# Nanobody mutations against the UPF0352 protein Spea_1764

The target was Spea_1764, a small bacterial protein of the UPF0352 family. The modelled binding site covered helical residues near its N-terminus and, further along the chain, a short loop with the helices on either side.

Target sequence: MAIQSKYSNAQVESIIAELLAVLEKHQSPTDLSLMALGNCVTHLLQKKVPAEAREVVAEQFAKALSRSVKS

Starting nanobody (VHH, 119 residues): QLQLVESGGGLVQPGGSLRLSCEASGSTSIIDDMAWYRQAPGKQRELVAWILSIGITYYADSVKGRFTISRDNAKNTVYLQMNSLRPEDTAIYYCAAGTVSKSGSIDHWGKGTPVTVSS

All structures and binding effects described here were computed, and none was measured. Residues are numbered sequentially along each chain, without an antibody numbering scheme. Each mutant was made from the best design up to that point, called the reference, and compared with it.

## G55->H

Binder G55, in CDR2, only grazed target Q60. Histidine was predicted to be tolerated, with no clear gain, and glycine was kept. H55 made the same marginal contact, suggesting that the added ring found little to engage.

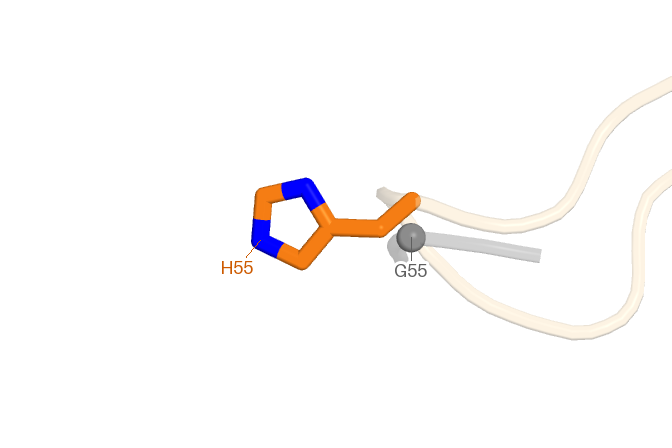
G55->H, with no target residue near enough to draw; close-ups show the old side chain in gray, the new one in orange and target residues in blue. In every panel, a dashed line is a polar contact in that particular model; the text follows the consensus of the predictions, so the two can differ.

## I56->K

Binder I56, also in CDR2, rested against target V57. The predicted effect of lysine was strongly negative, and the mutation was dropped. The mutant could not be placed on the target with confidence. Bringing a charged amine onto a hydrophobic patch probably cost too much in lost hydration.

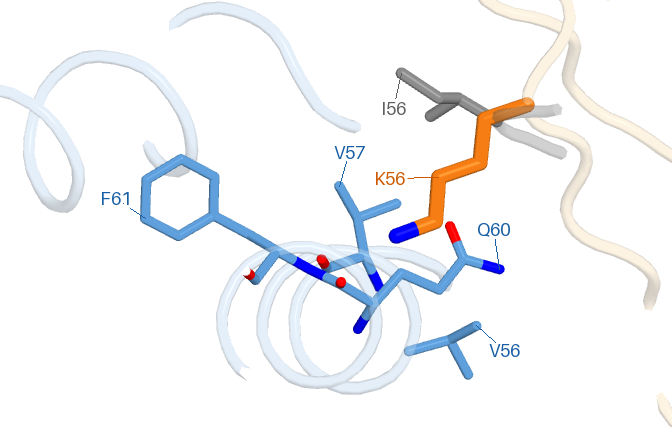
I56->K laid onto the reference pose, with target V56, V57, Q60 and F61.

## S103->W

In CDR3, binder S103 made faint contact with target K47. The tryptophan mutant was expected to be a much weaker binder, so serine stayed. No reliable complex emerged, possibly because the loop could not accommodate a bulky indole ring beside the target.

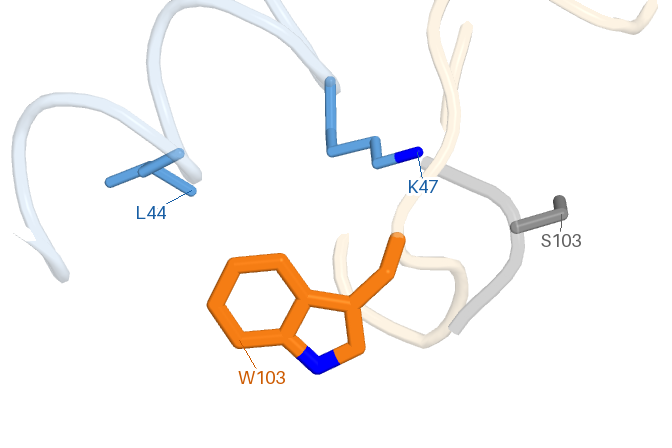
S103->W beside target L44 and K47.

## Y58->I

Binder Y58, in CDR2, lay against target E52, A53 and V56. Isoleucine was predicted to be highly damaging and was not retained. The binding mode became uncertain. A short, branched side chain presumably could not cover this helical surface as the flat tyrosine ring had.

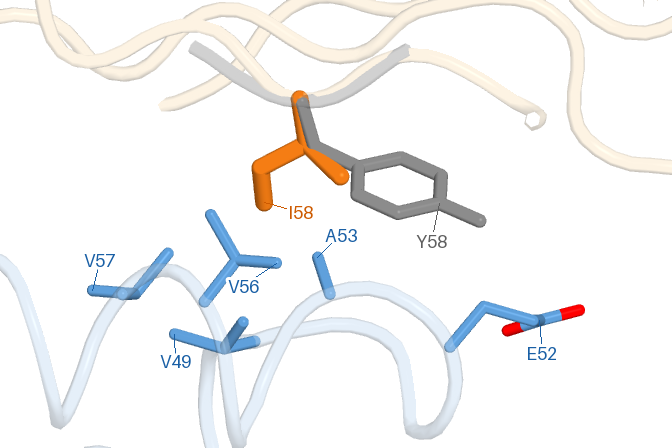
Y58->I laid onto the reference pose, with target V49, E52, A53, V56 and V57.

## I56->F

This mutation put an aromatic ring in place of binder I56, the neighbor of target V57. The predicted effect was positive, and the mutant became the reference. F56 packed against target Q60 and F61, while binder D32 gained packing with target K48. The larger hydrophobic side chain probably helped by reaching a turn further along the target helix, where it met another aromatic residue.

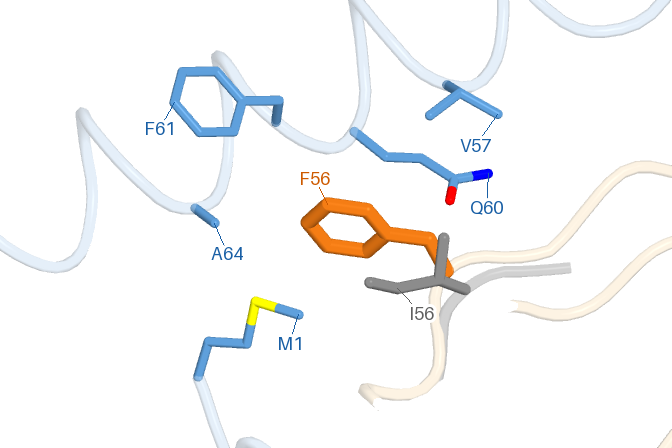
I56->F with target M1, V57, Q60, F61 and A64.

## D33->R

Binder D33, in CDR1, formed a salt bridge with target K48. The arginine mutant scored far below the reference and was discarded. It had no dependable bound structure. A likely cause was the long, positively charged side chain, which could both crowd and repel the target lysine.

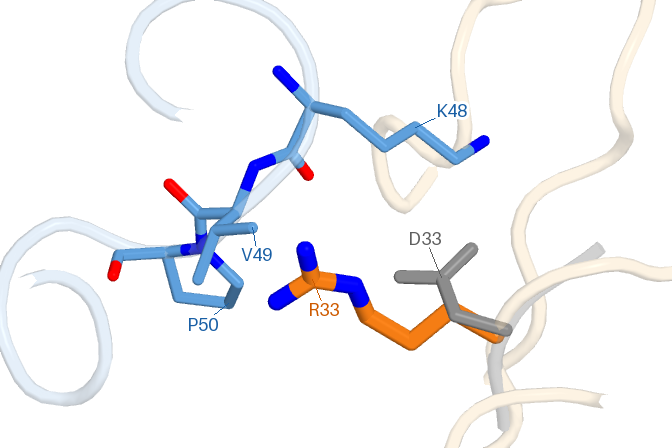
D33->R laid onto the reference pose, with target K48, V49 and P50.

## W50->M

Binder W50, in CDR2, spanned target V49, P50 and V57. With methionine, the design was expected to be a weaker binder, and tryptophan was kept. M50 held on to target P50 alone. Binder L52 picked up target V57 and binder S105 gained a main-chain hydrogen bond with target K47, but binder D32 lost its packing and salt bridge with target K48. The slim methionine apparently could not replace a broad ring bridging the target's loop and helix.

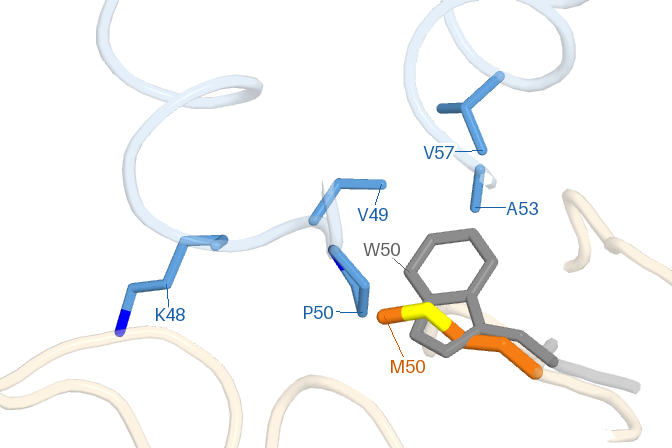
W50->M with target K48, V49, P50, A53 and V57.

## D32->A

Binder D32, in CDR1, leaned on target K48 and formed a salt bridge with it. Alanine was predicted to be damaging, so aspartate remained. A32 had no consistent contact with the target, although binder S105 gained packing against target V49. Losing the charge pair plausibly accounted for the decline in this background.

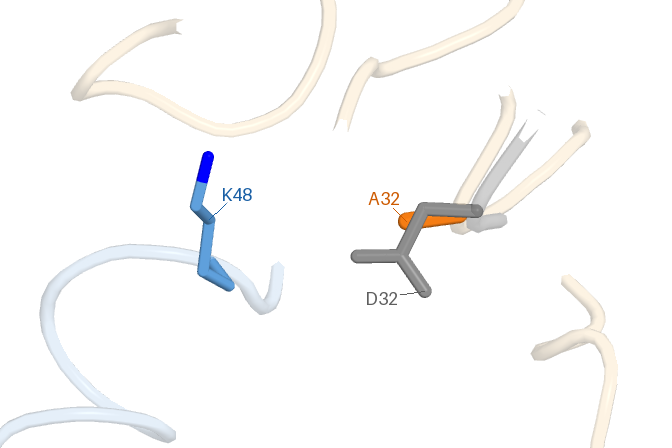
D32->A beside target K48.

## T99->Q

Binder T99, in CDR3, hydrogen-bonded through its backbone to target K48. The predicted effect of glutamine was neutral, and the reference was unchanged. Q99 preserved the bond, as might be expected of an interaction that did not use the side chain.

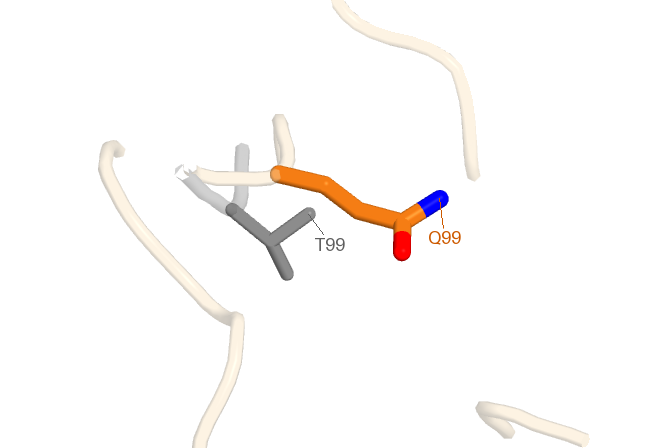
T99->Q, with no target residue close enough to be shown.

## Y58->W

A larger aromatic residue replaced binder Y58 where it covered target E52, A53 and V56. This mutant scored below the reference and was set aside. W58 kept the same partners and added a hydrogen bond to the backbone of target E52, so the contacts did not explain the result. The larger ring may have fitted less comfortably.

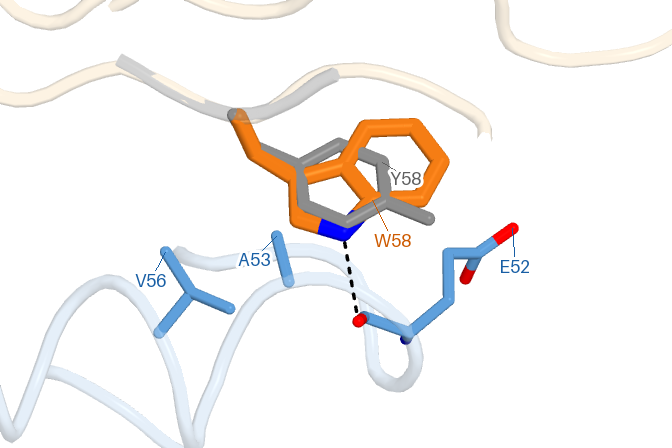
Y58->W with target E52, A53 and V56.

## S105->Q

Binder S105, in CDR3, sat against target K48. Glutamine was predicted to be tolerated but offered no advantage, and serine was retained. Q105 only brushed target K47, which suggested that the serine's packing contributed little in this reference.

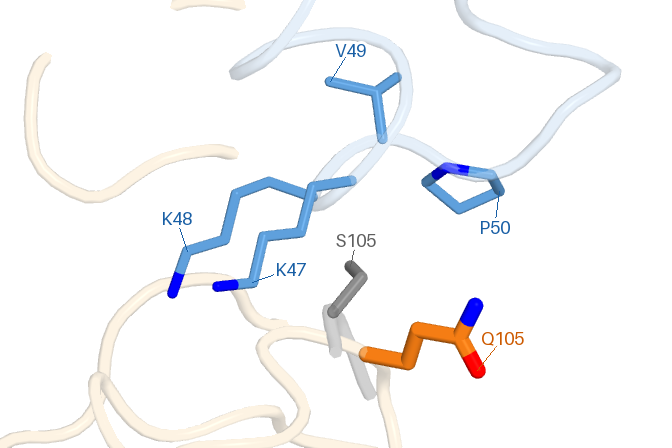
S105->Q with target K47, K48, V49 and P50.

## I31->Y

Binder I31, in CDR1, was only just in contact with target K6. The tyrosine mutant scored far below the reference and was not carried forward. Its placement on the target was too uncertain to read contacts from. An aromatic ring here may have disturbed how CDR1 sat against the target.

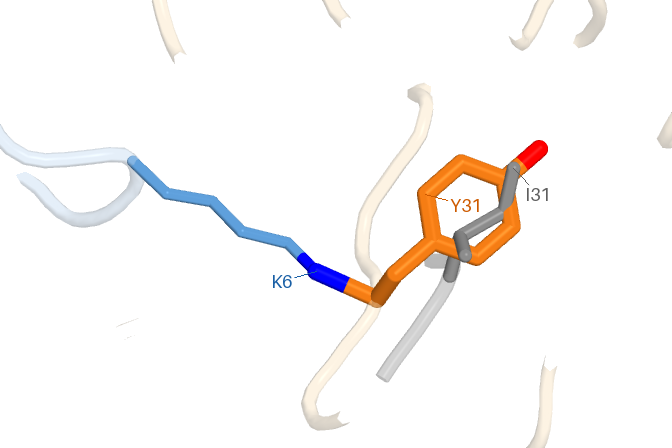
I31->Y beside target K6.

## F56->L

Binder F56 lay against target Q60 and F61. The predicted effect of leucine was negative, and phenylalanine stayed. L56 contacted target I3 instead, implying that hydrophobic character alone did not replace the reach and flat face of the ring.

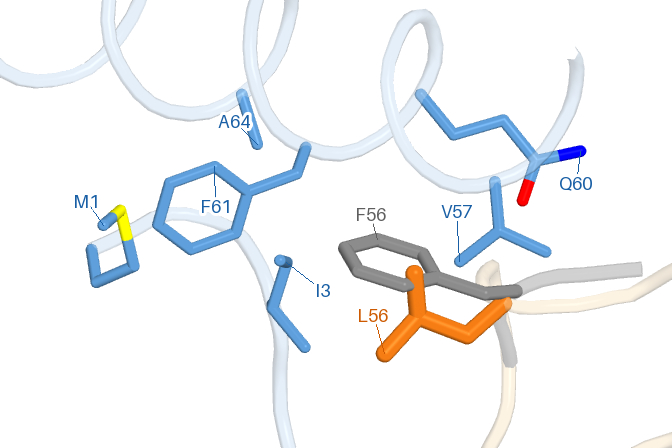
F56->L with target M1, I3, V57, Q60, F61 and A64.

## I31->W

Tryptophan replaced binder I31, which lightly touched target K6. The mutant was expected to be a weaker binder, so isoleucine was kept. W31 packed against target K6, but the nanobody shifted and its D32 lost both packing and the salt bridge with target K48. The local gain seemed to come at the expense of the wider fit.

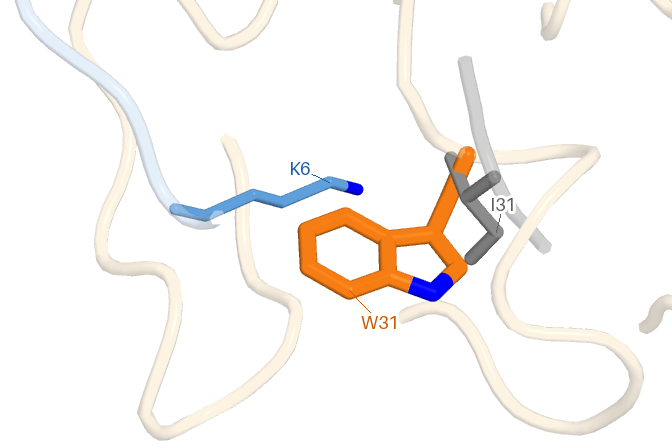
I31->W beside target K6.

## F56->V

Binder F56, in contact with target Q60 and F61, was shortened to valine. The mutation was predicted to be severely damaging and was dropped. No convincing bound arrangement was found. Valine was probably too short to fill the space between CDR2 and the target helix.

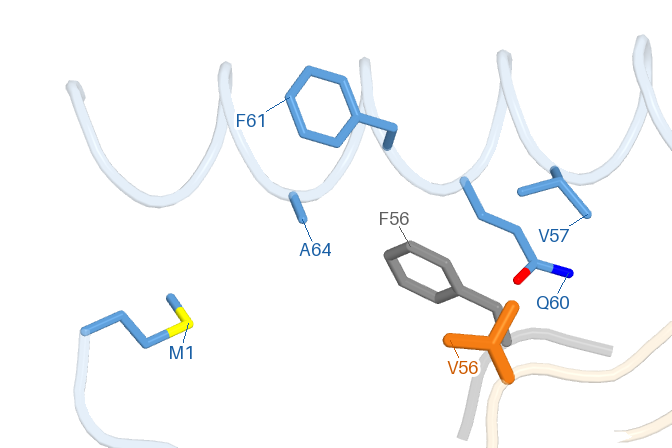
F56->V with target M1, V57, Q60, F61 and A64.

## K102->G

Binder K102, in CDR3, made glancing contact with target K47. Glycine was predicted to be advantageous, and this mutant became the reference. The G102 backbone hydrogen-bonded to target K48. Binder S105 gained a backbone-to-backbone hydrogen bond with target K47 and packing against target V49 and P50, while binder D32 lost its packing and salt bridge with target K48. Removing a positive charge near the target lysines, adding flexibility, or both may have let CDR3 settle more closely.

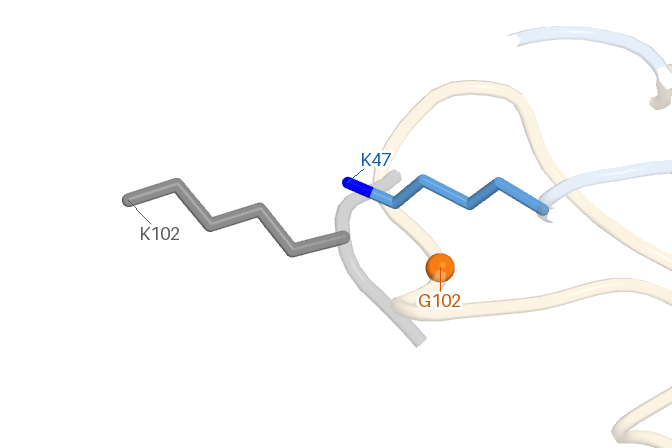
K102->G beside target K47.

## D33->S

In this reference, binder D33 only skimmed target K48 and P50. The serine mutant scored above the reference and replaced it. S33 had just a faint contact with target K48, so no new interaction explained the gain. A small neutral residue may have been easier to accommodate than a carboxylate that no longer formed a salt bridge.

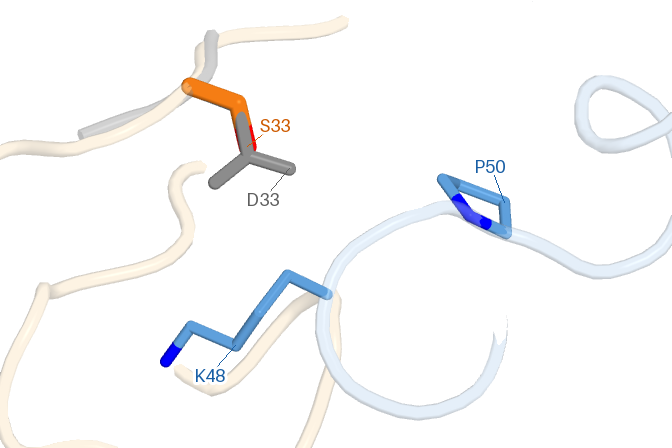
D33->S with target K48 and P50.

## G104->D

Binder G104, in CDR3, lay at the edge of contact with target K47 and K48. The aspartate mutant scored about level with the reference, and glycine was kept. D104 only grazed target K47 and formed no salt bridge, so the added charge apparently went unused.

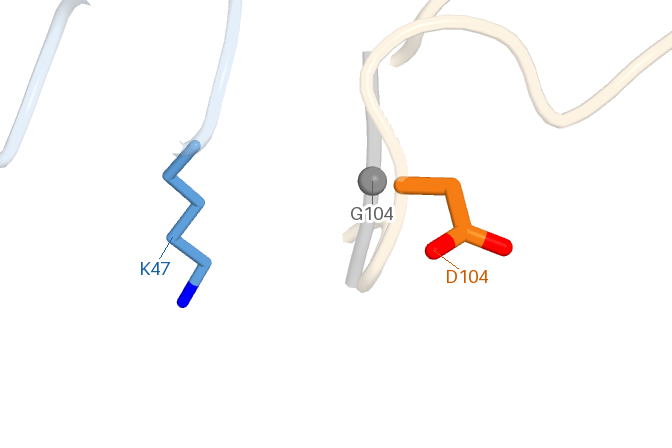
G104->D beside target K47.

## The final design: D33->S/I56->F/K102->G

The best design carried D33->S/I56->F/K102->G and was expected to be a much stronger binder than the start. Its interface was predicted with moderate confidence.

Final sequence: QLQLVESGGGLVQPGGSLRLSCEASGSTSIIDSMAWYRQAPGKQRELVAWILSIGFTYYADSVKGRFTISRDNAKNTVYLQMNSLRPEDTAIYYCAAGTVSGSGSIDHWGKGTPVTVSS

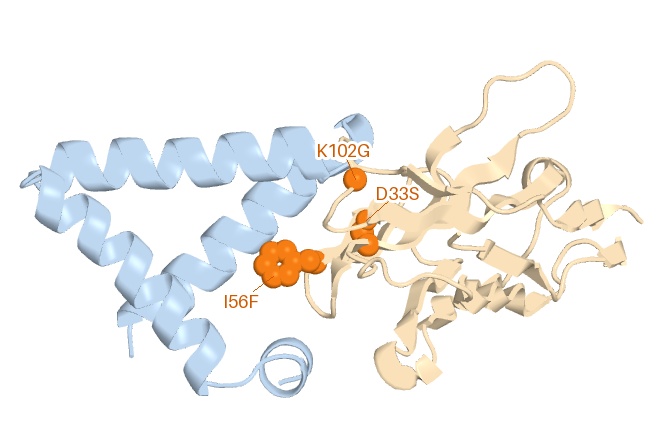
The whole final complex, with the target in pale blue, the binder in pale orange and the side chains changed by D33->S/I56->F/K102->G as orange spheres.

## What the predictions favored

The predictions favored an aromatic CDR2 face, with each ring matched to its place. Binder W50 covered target V49, P50 and V57, binder F56 reached target Q60 and F61, and binder Y58 lay along target E52, A53 and V56. Binder L47, S53 and T57 added surrounding contacts but were never varied.

Around target K47 and K48, the final model relied largely on the CDR3 backbone, at binder T99, V100, G102 and S105. Small, uncharged residues were preferred at binder positions 33 and 102. Aspartate was favored over alanine at binder position 32, although its salt bridge was absent from the final model. The mutations tried at binder positions 55, 99, 104 and 105 made little difference.

On the binder, the predictions argued against methionine at 50, aliphatic residues or lysine at 56, and either isoleucine or tryptophan at 58. They also disfavored arginine at 33 and large aromatic rings at 31 and 103, even though the side chains at those last two positions hardly touched the target.